A surface that mixes greasy side chains, exposed backbone and charged groups poses an awkward chemical problem: a binder must cover the first without stripping water from the others and offering nothing in return. The site here, made of helices and loops on a DarT domain-containing protein from Fusobacterium, was such a surface, and the binder was a nanobody. Every structure and binding outcome below was computationally predicted, and none was measured.

Target sequence: MFGIHHLTHINNLDNILKNELMARNKLKELDYEFTDTAENDIILKRNELNNCIPFHFSFIQEVYGIPYNYAVCKKRKPEEMIFLVATIKVDNSKLFDFLLYHPVSEYCEKFNSFSSFYNSFLEEIKKYTNEIGFINYSEQEVKNLLMSELLVNYDKIKIDKNWQIWVYSQEVKLEIEKKFEKNYENTENLPEIIVDKNKIYFRKL

Starting nanobody: QLQLVESGGGLVQAGGSMRLSCAASRNIFAYAVGWHRQAPGKQRELVAKILLELTHYADSVKGRFTISRDNTKNTVYLQMNSLKVEDTAVYYCAAYRIARDELYWGQGTQVTVSS

This is the structural model for those sequences.
Amino acid sequence: MFGIHHLTHINNLDNILKNELMARNKLKELDYEFTDTAENDIILKRNELNNCIPFHFSFIQEVYGIPYNYAVCKKRKPEEMIFLVATIKVDNSKLFDFLLYHPVSEYCEKFNSFSSFYNSFLEEIKKYTNEIGFINYSEQEVKNLLMSELLVNYDKIKIDKNWQIWVYSQEVKLEIEKKFEKNYENTENLPEIIVDKNKIYFRKL
Amino acid sequence: QLQLVESGGGLVQAGGSMRLSCAASRNIFAYAVGWHRQAPGKQRELVAKILLELTHYADSVKGRFTISRDNTKNTVYLQMNSLKVEDTAVYYCAAYRIARDELYWGQGTQVTVSS
């Protein structure tokens, strides 16, 4: 089993809970408004991969930090951002592509299982890690490796009680809970809201 | 603050074996944990380290020492086999939080190898 997360703007949460988490091209097809946090040149380079729903790996965020998460939370207030978090219990699926390196990298490689991806990640990160564990976050290949992705080859995913919403502060949690009470008759199938007290997700690099 | 407590040191005959333990005050999954040693009058040197499943050993201990991790116990072990008199030193546990560039040290445990 392995942890995954998806960073998005808090303004997208209601639509995601009501209409599921969608691939970028599906949002465009349905003409849904959303607050897109990705850079435009990355969107263009992804091409057909915008038909998939991308996730990052929690173990990479926990150990190293993910440059994308830092960059978005630096450009926007962390109070505006949320992480959708889940644990995947299977090692593979027909719908899963495990990308070693960010898909815009010339070194990007696909795997069909977490185990094979994880073993290859360990081999690659070793190349950039010195004797004490230091890695140079300024190297582009390091950044691309840390932005490895799970792609779900499906146009939408239901976000329910099997997920968690991680938020920056108690104030954000209370704001979301107030909106839940206002907009939903029954909150039993909604994700739990977790304040990131230890700044696992909302950290600086 | 992460606290590290080493144990398992002592006196051992050359050719013998010993296991050191480094108990952490919290989960160490996100840390590069290593053993360093310092003999009298010498500089502290890296002996072994572990990060995830990645291990590294100093040339002087390769094939004789094994580092391992038990995340459920927040503990890192150094199994030392075929001990030599030159392995005599104070052994220190160190934990490095890569994402934060933070380094923590234990108090040290003495290992003495007698001929």
């Amino acid at each position: 089993m392995f942890g995954i997360h998806h960073l998005t703007h808090i303004n997208n949460l209601d639509n995601i809970l009501k209409n599921e988490l969608m691939a970028r091209n599906k949002l465009k097809e349905l003409d849904y408004e959303f607050t897109d946090t990705a850079e435009n040149d990355i969107i263009l380079k992804r091409n057909e991969l915008n038909n998939c729903i991308p996730f990052h790996f929690s173990f990479i965020q926990e150990v190293y930090g993910i440059p994308y998460n830092y960059a978005v939370c630096k450009k926007r207030k962390p109070e505006e951002m949320i992480f959708l978090v889940a644990t995947i219990k299977v090692d593979n699926s027909k719908l899963f592509d495990f990308l070693l390196y960010h898909p815009v990298s010339e070194y990007c490689e696909k795997f069909n299982s977490f185990s094979s991806f994880y073993n290859s990640f360990l081999e690659e990160i070793k190349k950039y890690t010195n004797e004490i564990g230091f890695i140079n976050y300024s190297e582009q290949e390091v950044k691309n490796l840390l932005m490895s992705e799970l792609l779900v080859n499906y146009d939408k995913i239901k976000i329910d009680k099997n997920w968690q919403i991680w938020v920056y502060s108690q104030e954000v949690k209370l704001e979301i809970e107030k909106k839940f009470e206002k907009n939903y008759e029954n909150t039993e199938n909604l994700p739990e809201i977790i304040v990131d007290k230890n700044k696992i997700y909302f950290r600086k690099l | 603050q992460l606290q590290l407590v080493e144990s398992g040191g002592g006196l051992v005959q050359a050719g013998g074996s010993m296991r050191l333990s480094c108990a952490a005050s919290r989960n160490i999954f996100a840390y590069a944990v290593g053993w360093h040693r310092q003999a009298p009058g010498k500089q502290r040197e890296l002996v072994a380290k572990i990060l995830l499943e990645l291990t590294h050993y100093a040339d002087s201990v390769k094939g004789r020492f094994t580092i391992s991790r038990d995340n459920t116990k927040n503990t890192v072990y150094l199994q030392m086999n075929s001990l030599k008199v030159e392995d005599t030193a104070v052994y220190y546990c160190a934990a490095y939080r890569i994402a934060r560039d933070e380094l923590y040290w234990g108090q040290g445990t003495q290992v003495t190898v007698s001929s």

Numbering runs sequentially along each chain and follows no antibody scheme. At the outset, the nanobody's CDR1 lay against target Phe59 and Val63. CDR2 reached the target helix bearing Tyr118, Leu122 and Lys126 and the loop around Glu131, while CDR3 met target Tyr64 and Gly133 through Ile135. Each round mutated the incumbent, the best design up to that point.

## Round 1: Ala30→Ser/Arg97→Met

Ala30→Ser/Arg97→Met scored below the starting design. The binder's Ala30 had rested on target Val63, and its Arg97 had hydrogen-bonded to the backbone of target Glu62. The variant could not be placed reliably, but serine would bring a hydroxyl to a nonpolar contact, and a methionine side chain cannot donate a hydrogen bond. Either might have been costly.

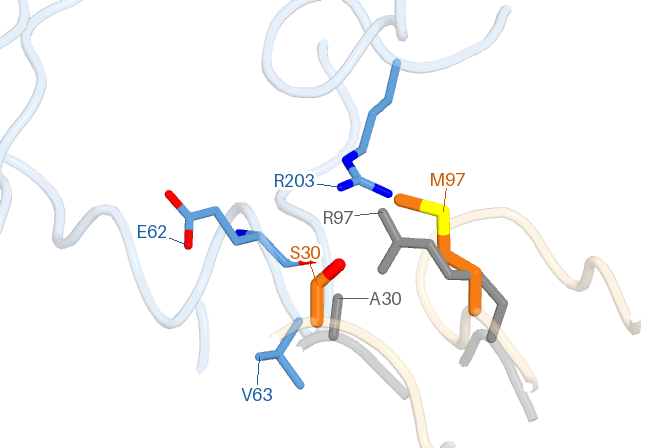
Ala30→Ser/Arg97→Met near target Glu62, Val63 and Arg203, with old side chains in gray, new ones in orange and target residues in blue. Here and below, any dashes link polar atoms that lie close in one sampled model; the text goes by what most predictions agree on, which may be fewer bonds.

## Round 2: Ala32→Phe/Glu53→Ile

Ala32→Phe/Glu53→Ile was predicted to be very harmful. In the incumbent, Ala32 only grazed target Ile132, while Glu53 lay against target Tyr118 and hydrogen-bonded to it. No dependable pose emerged for the variant. Isoleucine could not have kept that bond, and a phenyl ring may have needed more room than the methyl it replaced.

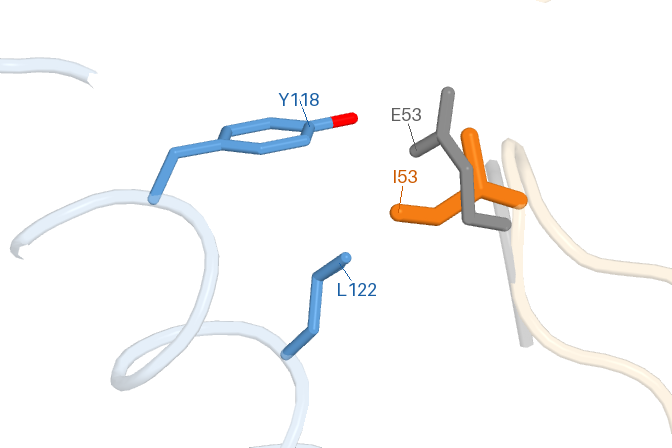
Glu53→Ile beside target Tyr118 and Leu122, with the variant laid onto the earlier pose.

## Round 3: Leu52→Arg/Ile98→Val

By the score, Leu52→Arg/Ile98→Val was far inferior. Binder Leu52 had sat against target Phe59 and Leu122, and binder Ile98 against target Tyr64, Gly133 and Ile135. The new arrangement was uncertain, but putting a charge into one hydrophobic contact while trimming a carbon from another plausibly undermined both.

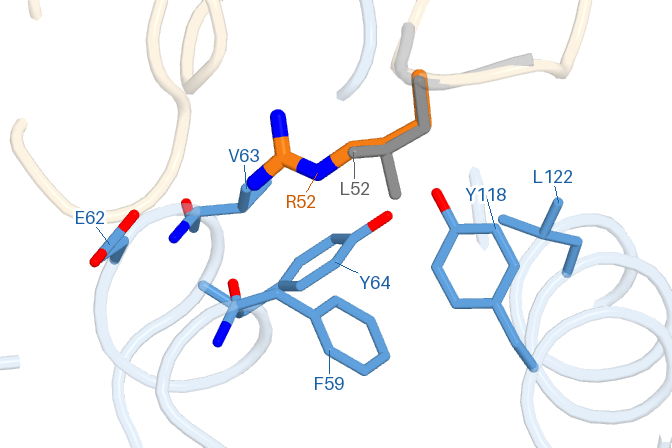
Leu52→Arg among target Phe59, Tyr64, Tyr118 and Leu122, with the variant superposed on the earlier pose.

## Round 4: Glu53→Ile/Leu54→Ile

Glu53→Ile/Leu54→Ile scored far below the incumbent and had no trustworthy pose. Binder Leu54 had leaned on target Leu122 and Lys126, and isoleucine preserved its size while moving the branch toward the backbone. The sharper chemical change was the loss of the carboxylate that bonded to target Tyr118, making this the likelier cause, though an unproven one.

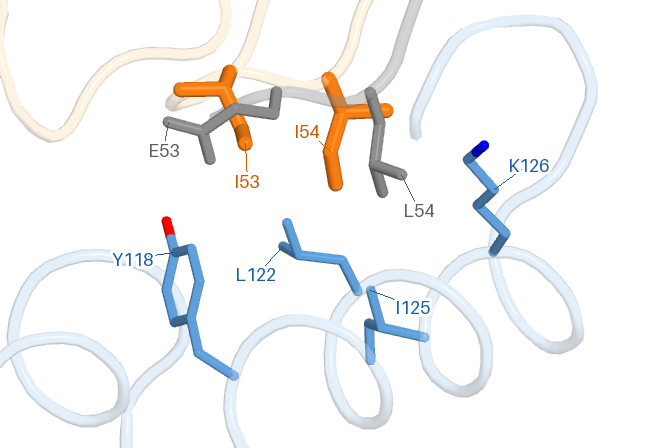
Glu53→Ile/Leu54→Ile with target Tyr118, Leu122, Ile125 and Lys126.

## Round 5: Glu53→Leu/His56→Asn

Considerable harm was predicted for Glu53→Leu/His56→Asn. Binder His56 had made only glancing contact with target Glu131, whereas leucine at binder position 53 again left target Tyr118 without its polar partner. Although the variant's contacts remained unresolved, the result suggested that hydrocarbon alone could not stand in for the glutamate.

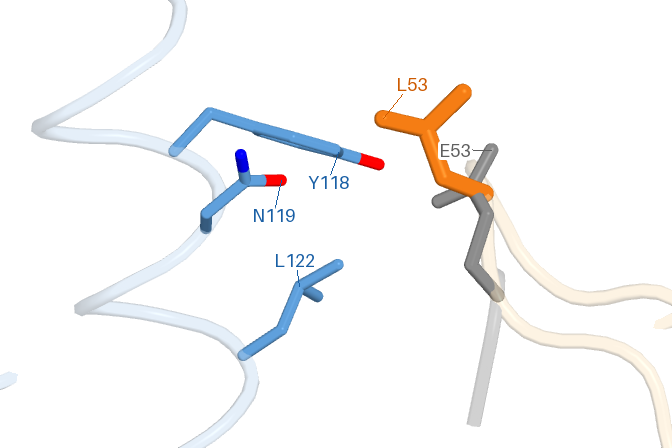
Glu53→Leu near target Tyr118, Asn119 and Leu122.

## Round 6: Phe29→Met/Ala30→Val

Phe29→Met/Ala30→Val was inferior by the score. Both original CDR1 residues had touched target Val63, and the phenylalanine had also met target Phe59. The replacements were still nonpolar, so shape may have been the difficulty, with a flexible chain replacing a ring and a branched group replacing a methyl. No reliable pose was available to check this.

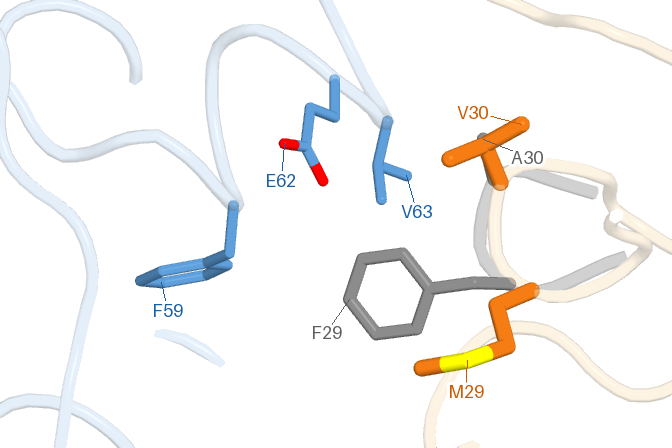
Phe29→Met/Ala30→Val beside target Phe59, Glu62 and Val63.

## Round 7: Leu54→Tyr/His56→Pro

The pair Leu54→Tyr/His56→Pro scored far below the starting design, and its placement was doubtful. Tyrosine put a larger, stiffer group where leucine had fitted against target Leu122 and Lys126. Proline, at a position that had only brushed target Glu131, removed a backbone NH and may have distorted CDR2.

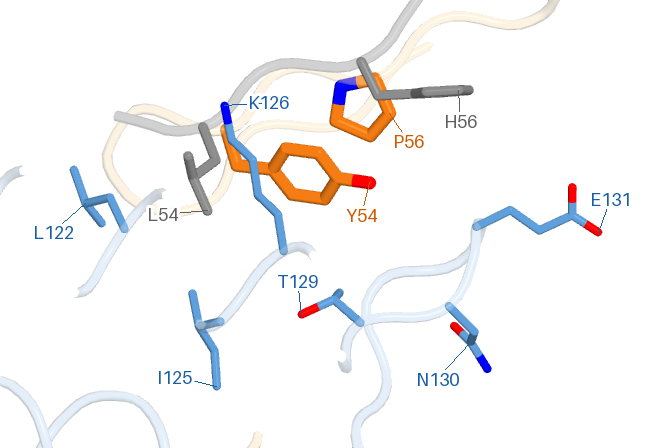
Leu54→Tyr/His56→Pro with target Leu122, Lys126 and Glu131.

## Round 8: Phe29→Tyr/Arg100→Tyr

Phe29→Tyr/Arg100→Tyr scored above the starting design, and both mutations were carried forward. Binder Arg100 had hydrogen-bonded to the backbone of target Asn198. Its replacement bonded to the backbone at both Asn198 and Lys199 and lay against target Arg203. An aromatic ring probably suited this basic neighborhood better than another positive charge.

Meanwhile, binder Tyr29 only skimmed target Phe59, Glu62 and Val63, and binder Leu51 lost its contact with target Tyr64. The contacts therefore pointed to position 100 as the source of the gain, although neither mutation was tested alone.

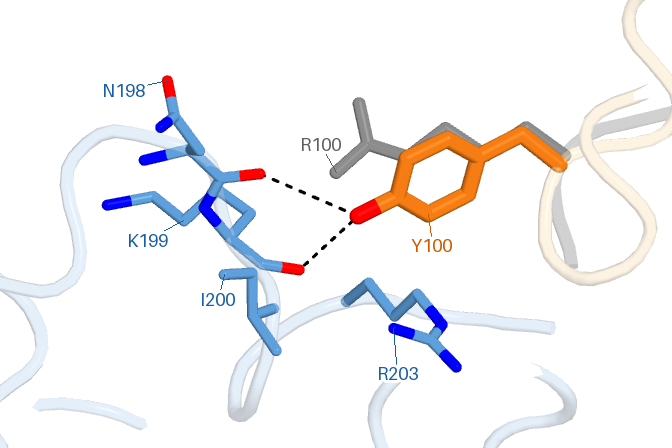
Arg100→Tyr near target Asn198, Lys199 and Arg203.

## Round 9: Ala30→Val/Ala32→Trp

Against the new incumbent, Ala30→Val/Ala32→Trp was predicted to be strongly harmful. Binder Ala30 had been seated on target Val63, with binder Ala32 just reaching target Ile132. The variant found no convincing pose, perhaps because of crowding. A light contact does not necessarily mean that there is room for an indole.

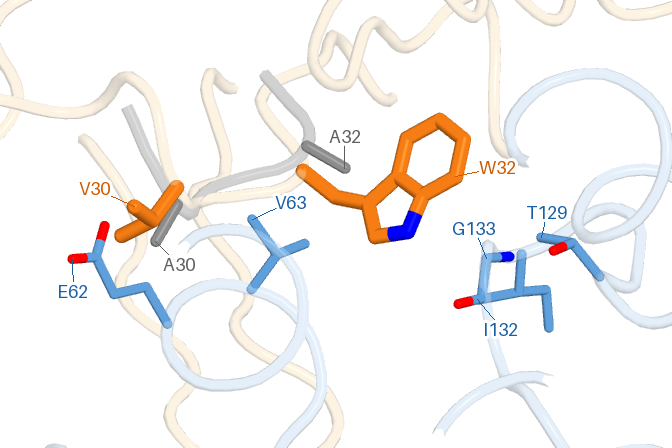
Ala30→Val/Ala32→Trp with target Val63, Ile132 and Gly133.

## Round 10: Ala30→Leu/Leu54→Trp

Ala30→Leu/Leu54→Trp proved far inferior by the score. The mutations enlarged the binder side chains that had met target Val63 and Leu122, respectively, and the resulting complex was poorly defined. Extra hydrophobic surface pays only if it fits, and here it may have held the partners apart.

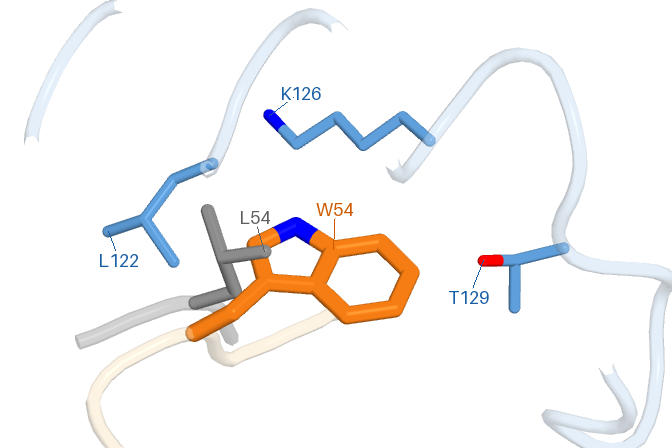
Leu54→Trp beside target Leu122, Lys126 and Thr129.

## Round 11: Tyr29→Phe/Ile98→Pro

Tyr29→Phe/Ile98→Pro scored below the incumbent. The restored phenylalanine settled against target Phe59, and binder Leu51 regained target Tyr64. Binder Pro98 kept the contact with Tyr64 and made a backbone hydrogen bond to target Tyr137, but gave up isoleucine's contacts with target Gly133 and Ile135. Losing that reach onto the loop may have outweighed the gains.

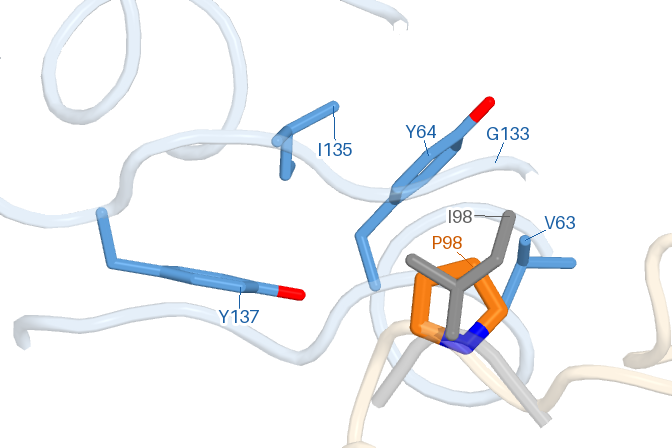
Ile98→Pro among target Tyr64, Gly133, Ile135 and Tyr137.

## Round 12: Ala30→Trp/Ala99→Tyr

The combination Ala30→Trp/Ala99→Tyr was predicted to be severely harmful. In the incumbent, Ala99 was tucked against target Tyr64 and Arg203, and Ala30 against target Val63. The variant's geometry could not be established, but spaces already reached by methyl groups were probably too shallow for aromatic rings.

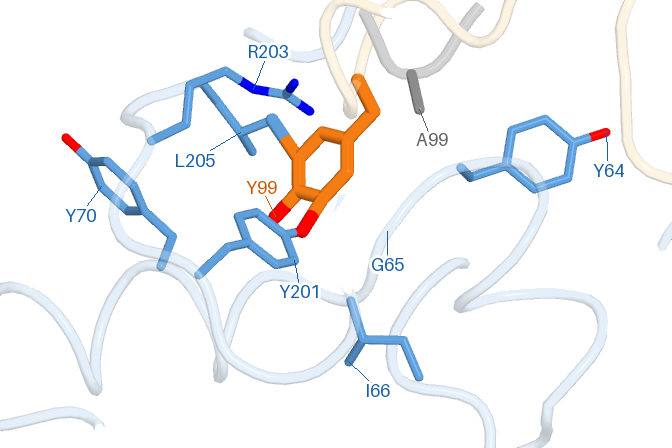
Ala99→Tyr near target Tyr64, Gly65 and Arg203.

## Round 13: Ala30→Trp/Leu54→Trp

With Ala30→Trp/Leu54→Trp, the design scored far below the incumbent. Two indoles replaced the compact groups facing target Val63 and Leu122, and no credible pose resulted. This was consistent with the crowding inferred in round 10, although it could not show which position was less tolerant.

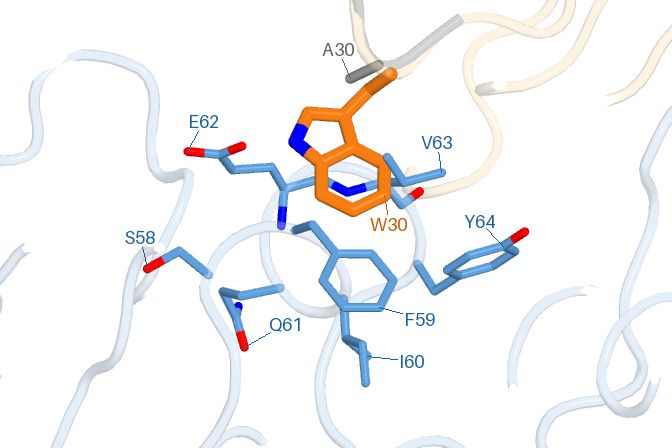
Ala30→Trp with target Phe59, Glu62, Val63 and Tyr64, the variant overlaid on the earlier pose.

## Round 14: Lys49→Asn/Arg97→Lys

Lys49→Asn/Arg97→Lys was far superior by the score and became the incumbent. Binder Asn49 kept the hydrogen bond to the backbone of target Glu131, while its packing shifted from that residue to target Ile132. Binder Lys97 likewise kept the bond to the backbone of target Glu62, without the arginine's close approach to the like-charged target Arg203.

Elsewhere in the binder, framework Leu46 gained a contact with target Ile132 as Tyr96 lost one, and His56 settled onto target Glu131. Reduced repulsion and a closer fit to the target loop were both plausible causes, and their shares could not be separated.

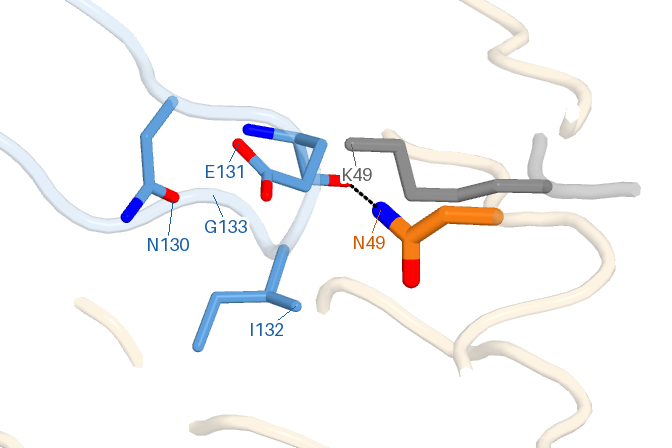
Lys49→Asn beside target Asn130, Glu131, Ile132 and Gly133.

## Round 15: Ala32→Leu/Tyr100→Asp

Ala32→Leu/Tyr100→Asp was predicted to be highly harmful. Binder Tyr100 had bonded to the backbone of target Lys199 and lain along Arg203 and Lys204. Aspartate lost the bond and scarcely reached the latter two, despite its complementary charge.

Binder Leu32 now pressed on target Gly133, and Leu51 gained target Val63. However, the binder's Ile98 lost target Gly133, its Asn49 lost target Ile132, and its Lys97 no longer bonded to target Glu62. The shorter side chain at 100, the larger one at 32, or both apparently unsettled the wider interface.

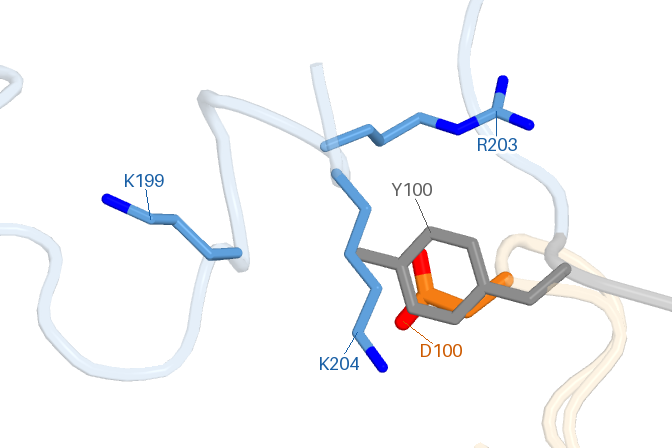
Tyr100→Asp with target Lys199, Arg203 and Lys204.

## Round 16: Ile98→Lys/Tyr100→Arg

Ile98→Lys/Tyr100→Arg scored far below the incumbent. Binder Lys98 left target Tyr64, Gly133 and Ile135 for Tyr137. Binder Arg100 touched target Asn198 and bonded to its backbone, abandoning Lys199, Arg203 and Lys204.

The binder's Leu51 gained target Val63 and Gly133, and its Glu53 gained target Leu122. Yet its Asn49 and Lys97 lost their hydrogen bonds, and its Tyr96 lost target Gly133. The added positive charges probably suited neither the hydrophobic patch nor the basic loop.

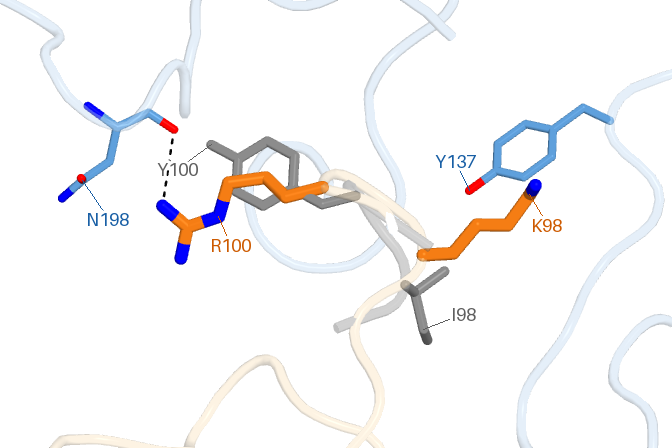
Ile98→Lys/Tyr100→Arg near target Tyr137 and Asn198, with the old binder laid onto the new pose.

## What the predictions favored

The best design was that of round 14, which carried Phe29→Tyr/Lys49→Asn/Arg97→Lys/Arg100→Tyr. It scored far above the start, and its interface was modelled with confidence.

Final nanobody: QLQLVESGGGLVQAGGSMRLSCAASRNIYAYAVGWHRQAPGKQRELVANILLELTHYADSVKGRFTISRDNTKNTVYLQMNSLKVEDTAVYYCAAYKIAYDELYWGQGTQVTVSS

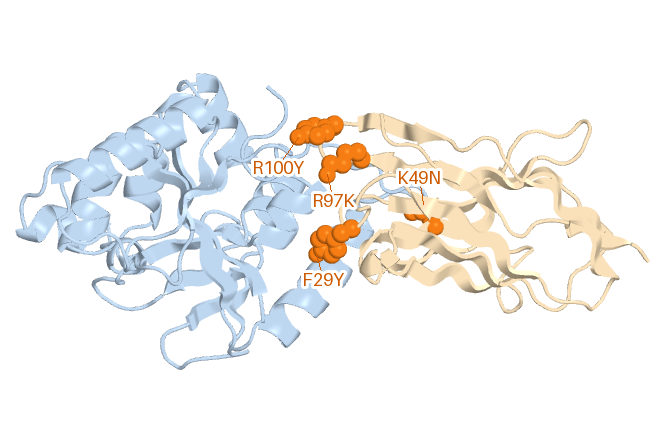
The whole final complex, with the target in pale blue, the binder in pale orange and the side chains that differ from the start as orange spheres.

Because mutations always came in pairs, preferences at single positions remained inferences. The predictions favored a binder with a compact hydrophobic center: Ala30 on target Val63, leucines 51, 52 and 54 across target Tyr64, Leu122 and Lys126, and Ile98 spanning target Tyr64, Gly133 and Ile135. The binder's Ala99 adjoined target Tyr64, while its Tyr29 and Tyr96 added aromatic contacts with target Val63 and Phe134, respectively.

Around that center, they favored well-placed hydrogen-bonding groups. Binder Glu53 engaged target Tyr118, and binder Asn49 and Lys97 engaged the target backbone at Glu131 and Glu62. The target's basic loop was best met by tyrosine at binder position 100, which could both bond to the Lys199 backbone and cover Arg203 and Lys204, while binder Glu102 formed a salt bridge to Lys204.

The predictions disfavored binders with extra bulk at positions 30, 32, 54 or 99, a charge at 52 or 98, plain hydrocarbon at 53, a short acid at 100, or arginine near the target's basic loop.